The nanobody covered a patch on a TNase-like domain-containing protein from a Dehalococcoidia bacterium. The patch spanned a stretch of strand, one face of a helix and the neighbouring loops, and mixed exposed isoleucines with charged and polar side chains.

Target sequence: METFKVRGIIDGNTLEVSPNWKLEDGTTGDLVQAIGYDAPKTGKRAIAIEQKLSIMLQNKTVHLVKHSGEQNGRLLCEVYFNGSNLADYLKEYREHSNTPMDEPQEQDGF

Starting nanobody: DVQLVESGGGLVQPGGSLRLSCAASESLSSVRTVAWYRQGPGEQRELVAVINSGGSTDYADSVKGRFTISRDNAKNMVYLLMSNLRPEDTAVYYCNRLSNPPWGQGTQVTVSS

Predicted structure:
Amino acid sequence: METFKVRGIIDGNTLEVSPNWKLEDGTTGDLVQAIGYDAPKTGKRAIAIEQKLSIMLQNKTVHLVKHSGEQNGRLLCEVYFNGSNLADYLKEYREHSNTPMDEPQEQDGF
Amino acid sequence: DVQLVESGGGLVQPGGSLRLSCAASESLSSVRTVAWYRQGPGEQRELVAVINSGGSTDYADSVKGRFTISRDNAKNMVYLLMSNLRPEDTAVYYCNRLSNPPWGQGTQVTVSS
């Protein structure tokens, strides 16, 4: 369950994986939404990111870490490839998960 | 696994038009980006056109204004409408998900008098 094969790139944040992930309550699915960044979904930059992710991940193995639950059929989690968070490959699209002002105790979406 | 099968190739005269079809084995409405590639004799395969799940498209510079990619999710089809064809468009055309070997058999397009 920790390791999945990428079957397809749906958009800059969404991967199709195999086998299906499964939650403790029996919910299953094959879509994963990577957290930690927010890629564009329309326009030429969206296509460029989908191309980059396809070259990098298609038919490769990823690790899903620290899921935040399921939303709209998608498992929200951090996605690791070759030991690096997918957000680190897409640094220009990183989200800031800051708590207000109190940065020393800040919990990024991890 | 979605299988994609190309069809619609043939012999066409310069300046002519041809529509290629890409049939999917299961629903394309499940948010797949699909691309057309081509490979001419002795050439490397090149990306020609892309359509993503949201309907955004992009094209190689060599075909902009002449080729149109479209999708019909209800029929599980992606199309490449090629207009104003030139001899240099002669190639085997492949449809696939982005950068996803193995490749299908392709469909031959030959532009010749």
């Amino acid at each position: 369950m920790e390791t999945f094969k990428v079957r397809g790139i749906i958009d800059g944040n969404t991967l199709e994986v195999s086998p299906n992930w499964k939650l403790e309550d029996g919910t299953t699915g094959d879509l994963v939404q990577a957290i930690g960044y927010d890629a564009p979904k329309t326009g030429k930059r969206a296509i460029a990111i989908e191309q980059k992710l396809s070259i990098m991940l298609q038919n490769k193995t990823v690790h899903l870490v620290k899921h935040s639950g399921e939303q709209n059929g998608r498992l929200l989690c951090e996605v690791y490839f070759n030991g690096s968070n997918l957000a680190d490959y897409l640094k220009e699209y990183r989200e800031h998960s800051n708590t207000p002002m109190d940065e020393p105790q800040e919990q990024d979406g991890f | 696994d979605v299988q994609l099968v190309e069809s619609g190739g043939g012999l066409v005269q310069p300046g002519g038009s041809l529509r290629l079809s890409c049939a999917a084995s299961e629903s394309l409405s499940s948010v797949r980006t699909v691309a057309w590639y081509r490979q001419g004799p002795g050439e490397q395969r090149e990306l020609v056109a892309v359509i993503n799940s949201g309907g955004s498209t992009d094209y190689a510079d060599s075909v902009k204004g002449r080729f149109t990619i479209s999708r019909d999710n209800a029929k599980n089809m992606v199309y490449l409408l090629m207009s104003n064809l030139r001899p240099e468009d002669t190639a085997v055309y492949y449809c696939n998900r982005l950068s996803n070997p193995p490749w299908g058999q392709g469909t031959q397009v030959t532009v010749s008098s």

Residues are numbered sequentially along each chain, without an antibody scheme. Every structure and binding effect described here was predicted, and none was measured. Each round mutated the template, meaning the best design up to that point, and was compared with it.

## Round 1: T33N and N100F

Binder T33, in CDR1, hydrogen-bonded to target E50, and N100, in CDR3, to target Q58. Changing both sent computed binding sharply down. The variant could not be placed reliably; disturbed hydrogen bonds may explain this, but neither mutation could be singled out.

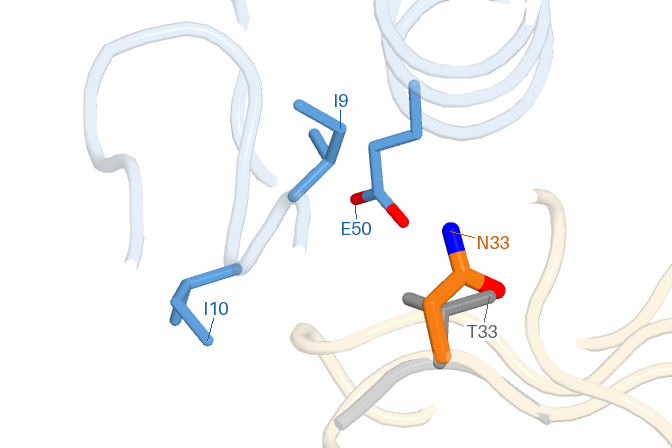
T33N near target I9, I10 and E50, with the old side chain gray, the new one orange and target residues blue. The close-ups each come from a single predicted structure, whose polar contacts are dashed; the description keeps to bonds found in a majority of the models.

## Round 2: D58N

In CDR2, D58 lay against target K44 and I47 and formed a salt bridge with K44. Computed binding went far down with asparagine, and no dependable pose emerged. Since the amide keeps aspartate's size, the lost charge was the likely cause.

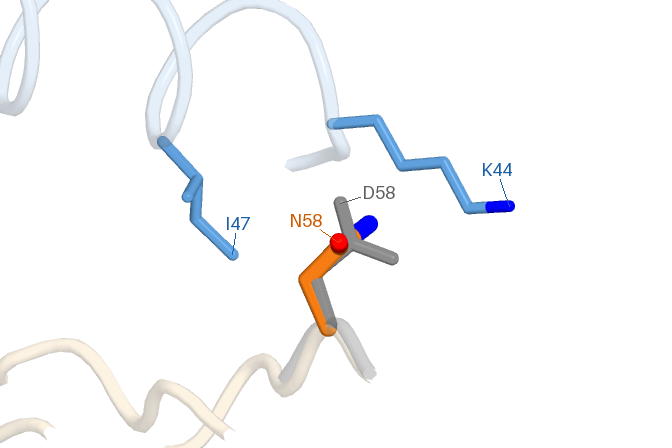
D58N beside target K44 and I47.

## Round 3: S56I

S56, also in CDR2, hydrogen-bonded to the backbone of target G43. Isoleucine brought computed binding down and left the pose uncertain. It may have given up that bond while being the wrong shape to compensate through packing.

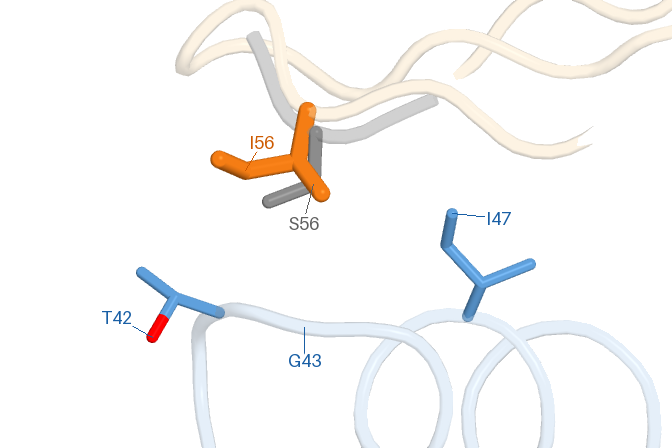
S56I near target T42, G43 and I47.

## Round 4: R32K

R32, in CDR1, made a salt bridge with target E16. Computed binding dropped steeply with lysine, and the complex was no longer modelled with confidence. Positive charge alone was apparently insufficient; arginine's broad, flat end may have mattered.

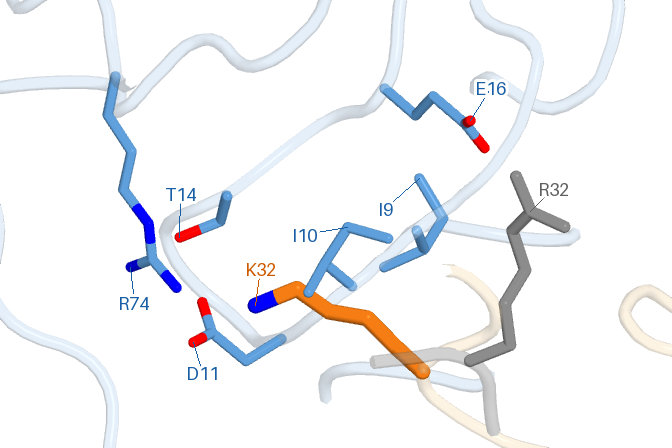
R32K with target I10, D11, E16 and R74.

## Round 5: R32Y

The same arginine, paired with target E16, became tyrosine. Computed binding went up, and this became the template. Y32 rested against target I10, suggesting that a flat ring on exposed hydrophobic surface was worth more than the salt bridge.

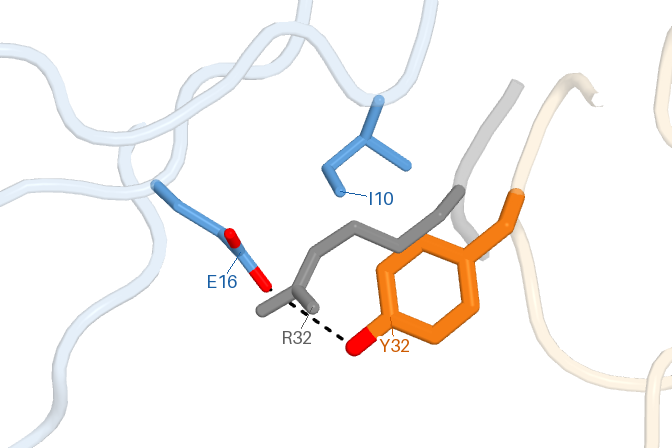
R32Y beside target I10 and E16.

## Round 6: T33R and T57Q

T33 held its hydrogen bond to target E50, while T57, in CDR2, only grazed target K44 and I47. The pair took computed binding far down. No trustworthy pose remained to show whether either longer side chain had crowded the interface.

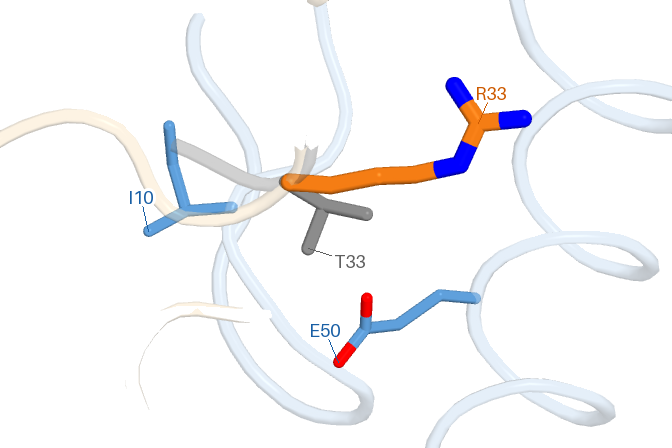
T33R near target I10 and E50.

## Round 7: T33P

Proline replaced T33, removing the hydroxyl that bonded to target E50. Computed binding rose, and the mutation was kept. P33 sat against target I10, binder S53 gained a hydrogen bond to the I10 backbone, and binder N52 and D58 gained packing with target E50 and K44, respectively. The compact ring probably suited the isoleucine and may have stiffened CDR1.

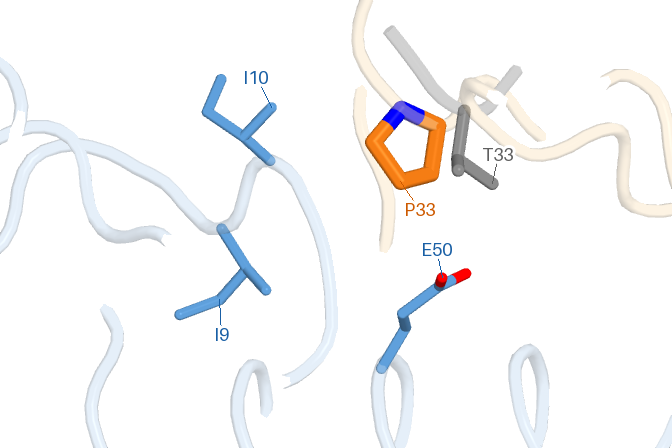
T33P with target I9, I10 and E50.

## Round 8: V31A and Y32L

In this template, V31 brushed target I10, and Y32 lightly met target I9 and I10. A large fall in computed binding followed their replacement. The pose became unreliable, so these light contacts, or the residues' support of CDR1, may have mattered more than they appeared to.

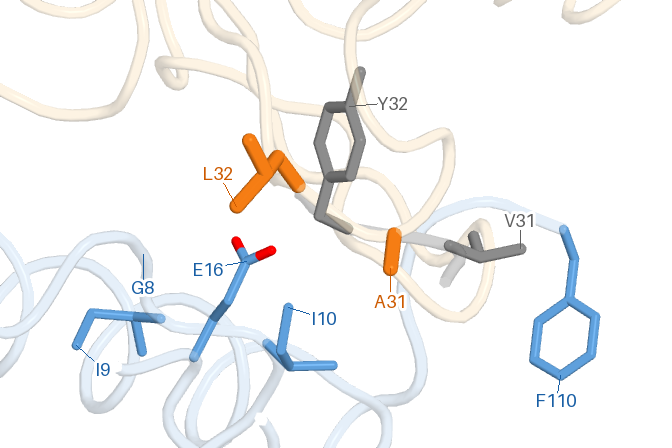
Y32L and V31A near target G8, I9, I10 and E16.

## Round 9: P33A and T57A

P33 leaned on target I10, and T57 skimmed target K44 and I47. With alanine at both, computed binding went down heavily and the binder found no settled position. Losing the proline ring was a plausible cause, although T57A could have contributed as much.

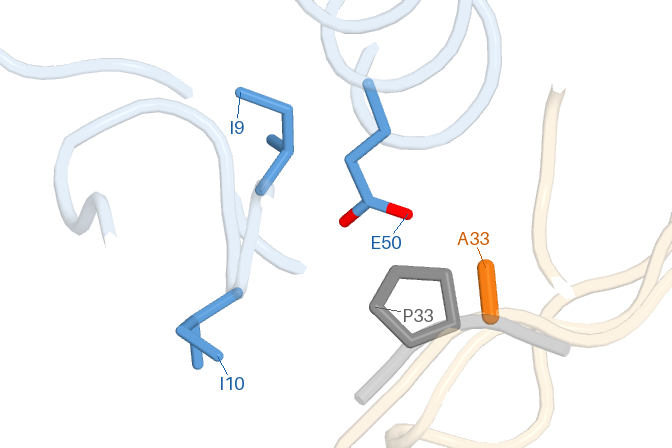
P33A near target I9, I10 and E50.

## Round 10: T57F

T57, on the fringe of target K44 and I47, was now changed alone. Computed binding fell a long way. The binder shifted, and the F57 backbone hydrogen-bonded to target Q107. Binder V31, Y32 and L47 gained packing, but N52 lost its hydrogen bonds to target E50 and the K41 backbone, along with its contact with I47. Threonine may have helped hold CDR2 in place.

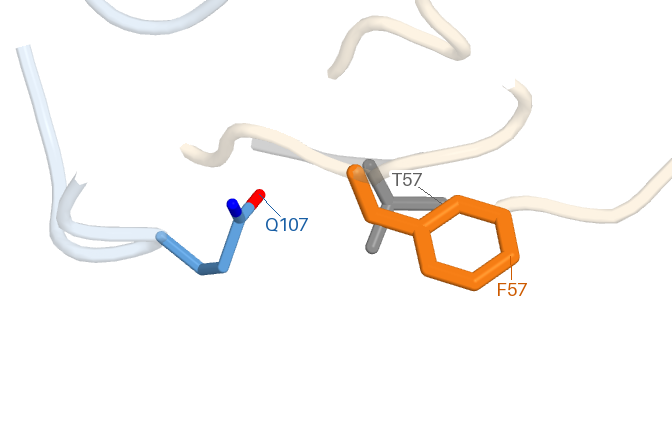
T57F with target Q107.

## Round 11: N100P

N100 lay against target Q58. Proline left computed binding essentially unchanged, and the template stayed as it was. P100 made no lasting target contact, which suggested that the asparagine contributed little.

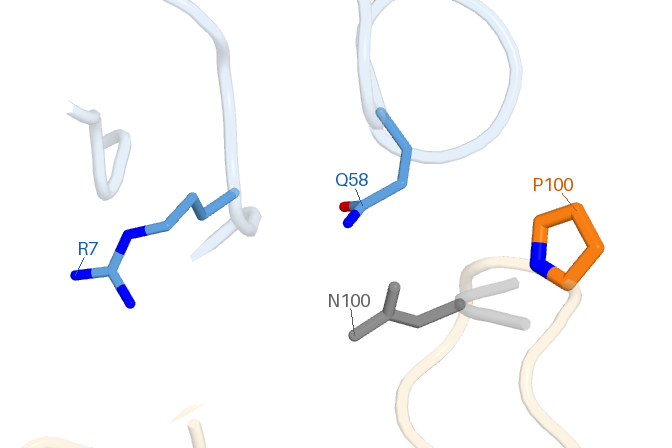
N100P near target R7 and Q58.

## Round 12: S56G and L98T

S56 touched target T42 and G43 and bonded to the G43 backbone; L98, in CDR3, covered target E50 and Q51. Together the mutations drove computed binding far down. G56 merely grazed target I47, and T98 made a backbone hydrogen bond to target S54. Both smaller residues probably left surface uncovered.

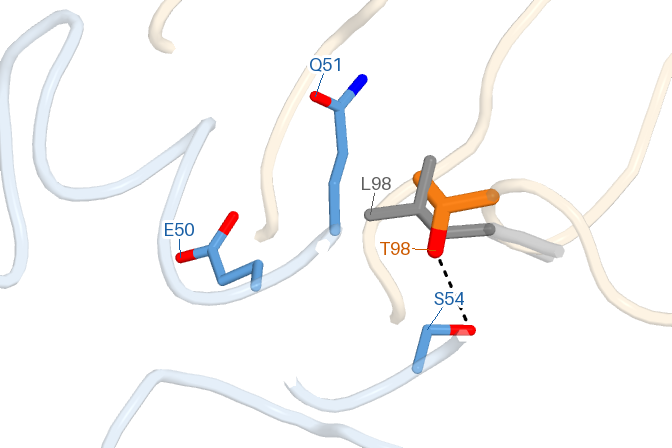
L98T beside target E50, Q51 and S54.

## Round 13: S99D

S99, in CDR3, made glancing contact with target S54, I55 and Q58. Down went computed binding, by a wide margin, and the pose was left in doubt. A carboxylate may have been costly to shield from water beside these uncharged residues.

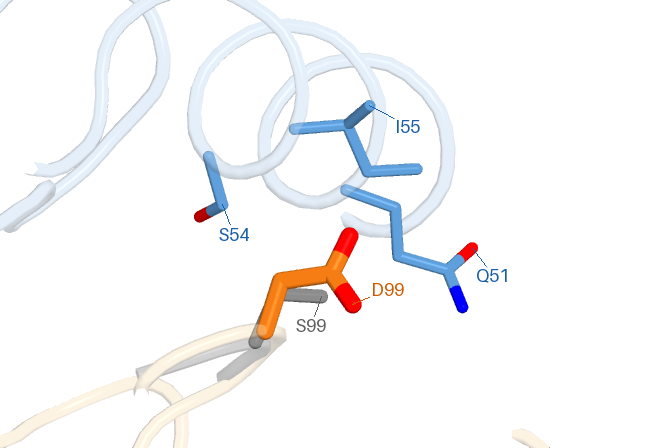
S99D near target Q51, S54 and I55.

## Round 14: S30K and L98F

S30, in CDR1, hardly reached target I10 and L31, while L98 lay on target E50 and Q51. Computed binding went up, and both mutations entered the template. K30 stretched across target I10, E16 and L31, forming salt bridges with target E16 and D30. F98 extended the helix contact to target S54. Either gain in coverage could have been responsible.

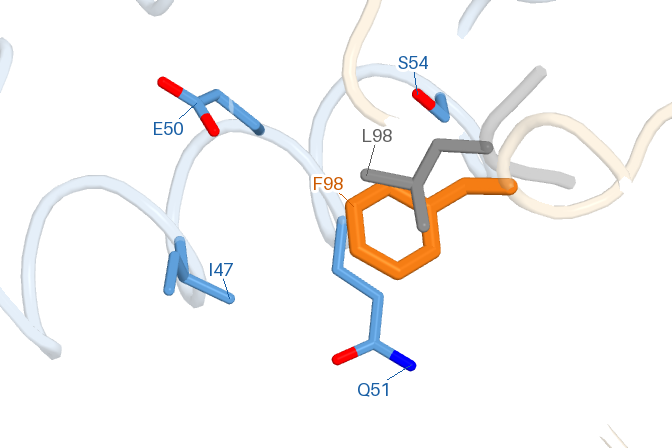
L98F with target I47, E50, Q51 and S54.

## Round 15: D58E and F98A

D58 was salt-bridged to target K44, and F98 spanned target E50, Q51 and S54. This pair lowered computed binding. E58 touched target K44 and I47 without the salt bridge, and A98 only brushed target S54. The lost ion pair, the lost ring or both probably accounted for the decline.

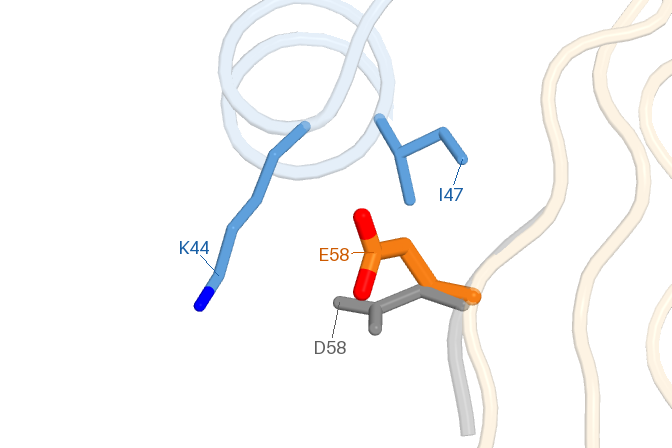
D58E beside target K44 and I47.

## Round 16: K30Y and S56Y

K30 contacted target I10 and L31 and paired with target E16 and D30; S56 met target T42 and bonded to the G43 backbone. With tyrosine at both, computed binding climbed, giving a new template. Y30 covered all those lysine partners and hydrogen-bonded to target D30, while Y56 lay across target T42, G43 and I47. Binder S53 gained packing with target I10, and N100 lost a hydrogen bond to target Q58. Broader packing seemed to outweigh the surrendered polar bonds, though neither tyrosine was tested alone.

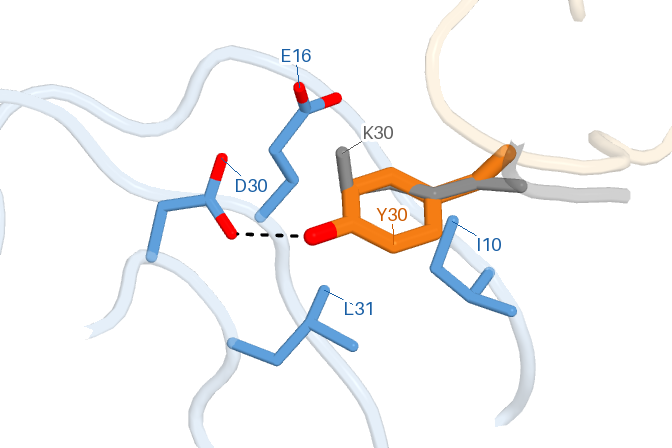
K30Y with target I10, E16, D30 and L31.

## Round 17: S29D and P33K

S29, in CDR1, made faint contact with target E16, and P33 nestled against target I10 and E50. Computed binding plunged, and no credible pose was found. Aspartate may have repelled E16, or lysine may have fitted poorly in the proline's place.

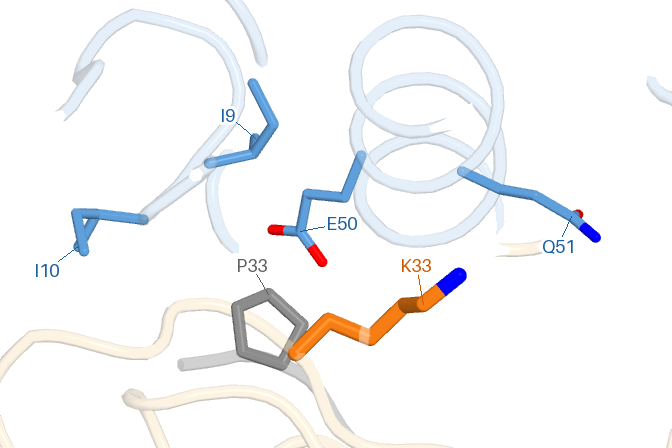
P33K near target I9, I10, E50 and Q51.

## The final design

The best design came from round 16 and carried S30Y, R32Y, T33P, S56Y and L98F. Its computed binding was far above that of the start, and its interface was predicted with confidence.

Final nanobody: DVQLVESGGGLVQPGGSLRLSCAASESLSYVYPVAWYRQGPGEQRELVAVINSGGYTDYADSVKGRFTISRDNAKNMVYLLMSNLRPEDTAVYYCNRFSNPPWGQGTQVTVSS

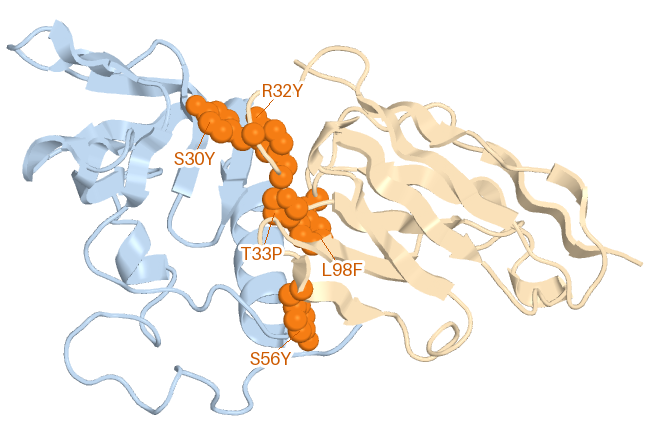
The final complex, with the target pale blue, the binder pale orange and side chains that differ from the start as orange spheres.

## What the predictions favored

On the strand, the predictions favored rings gathered around target I10: tyrosines at binder positions 30 and 32, and proline at 33. The tyrosines also hydrogen-bonded to target D30 and E16, respectively, so this acidic edge did not require salt bridges. Only Y32 and P33 showed a benefit as single mutations.

Along the helix and adjoining loop, the preferred design had aromatic side chains at binder 56 and 98, reaching target I47 and covering T42 and G43 on one side and E50, Q51 and S54 on the other. Polar anchors remained: binder D58 paired with target K44, N52 bonded to target E50 and the K41 backbone, and S53 and R97 bonded to the target backbone at I10 and R7.

The predictions argued against lysine at binder 32, isoleucine at 56, phenylalanine at 57, asparagine at 58 and aspartate at 99. Shrinking binder 98, or putting anything but threonine or proline at 33, also fared poorly, though always alongside another mutation. Binder 100 tolerated proline, but light contact was no guarantee of freedom: every variant that replaced T57 lost much of its computed binding.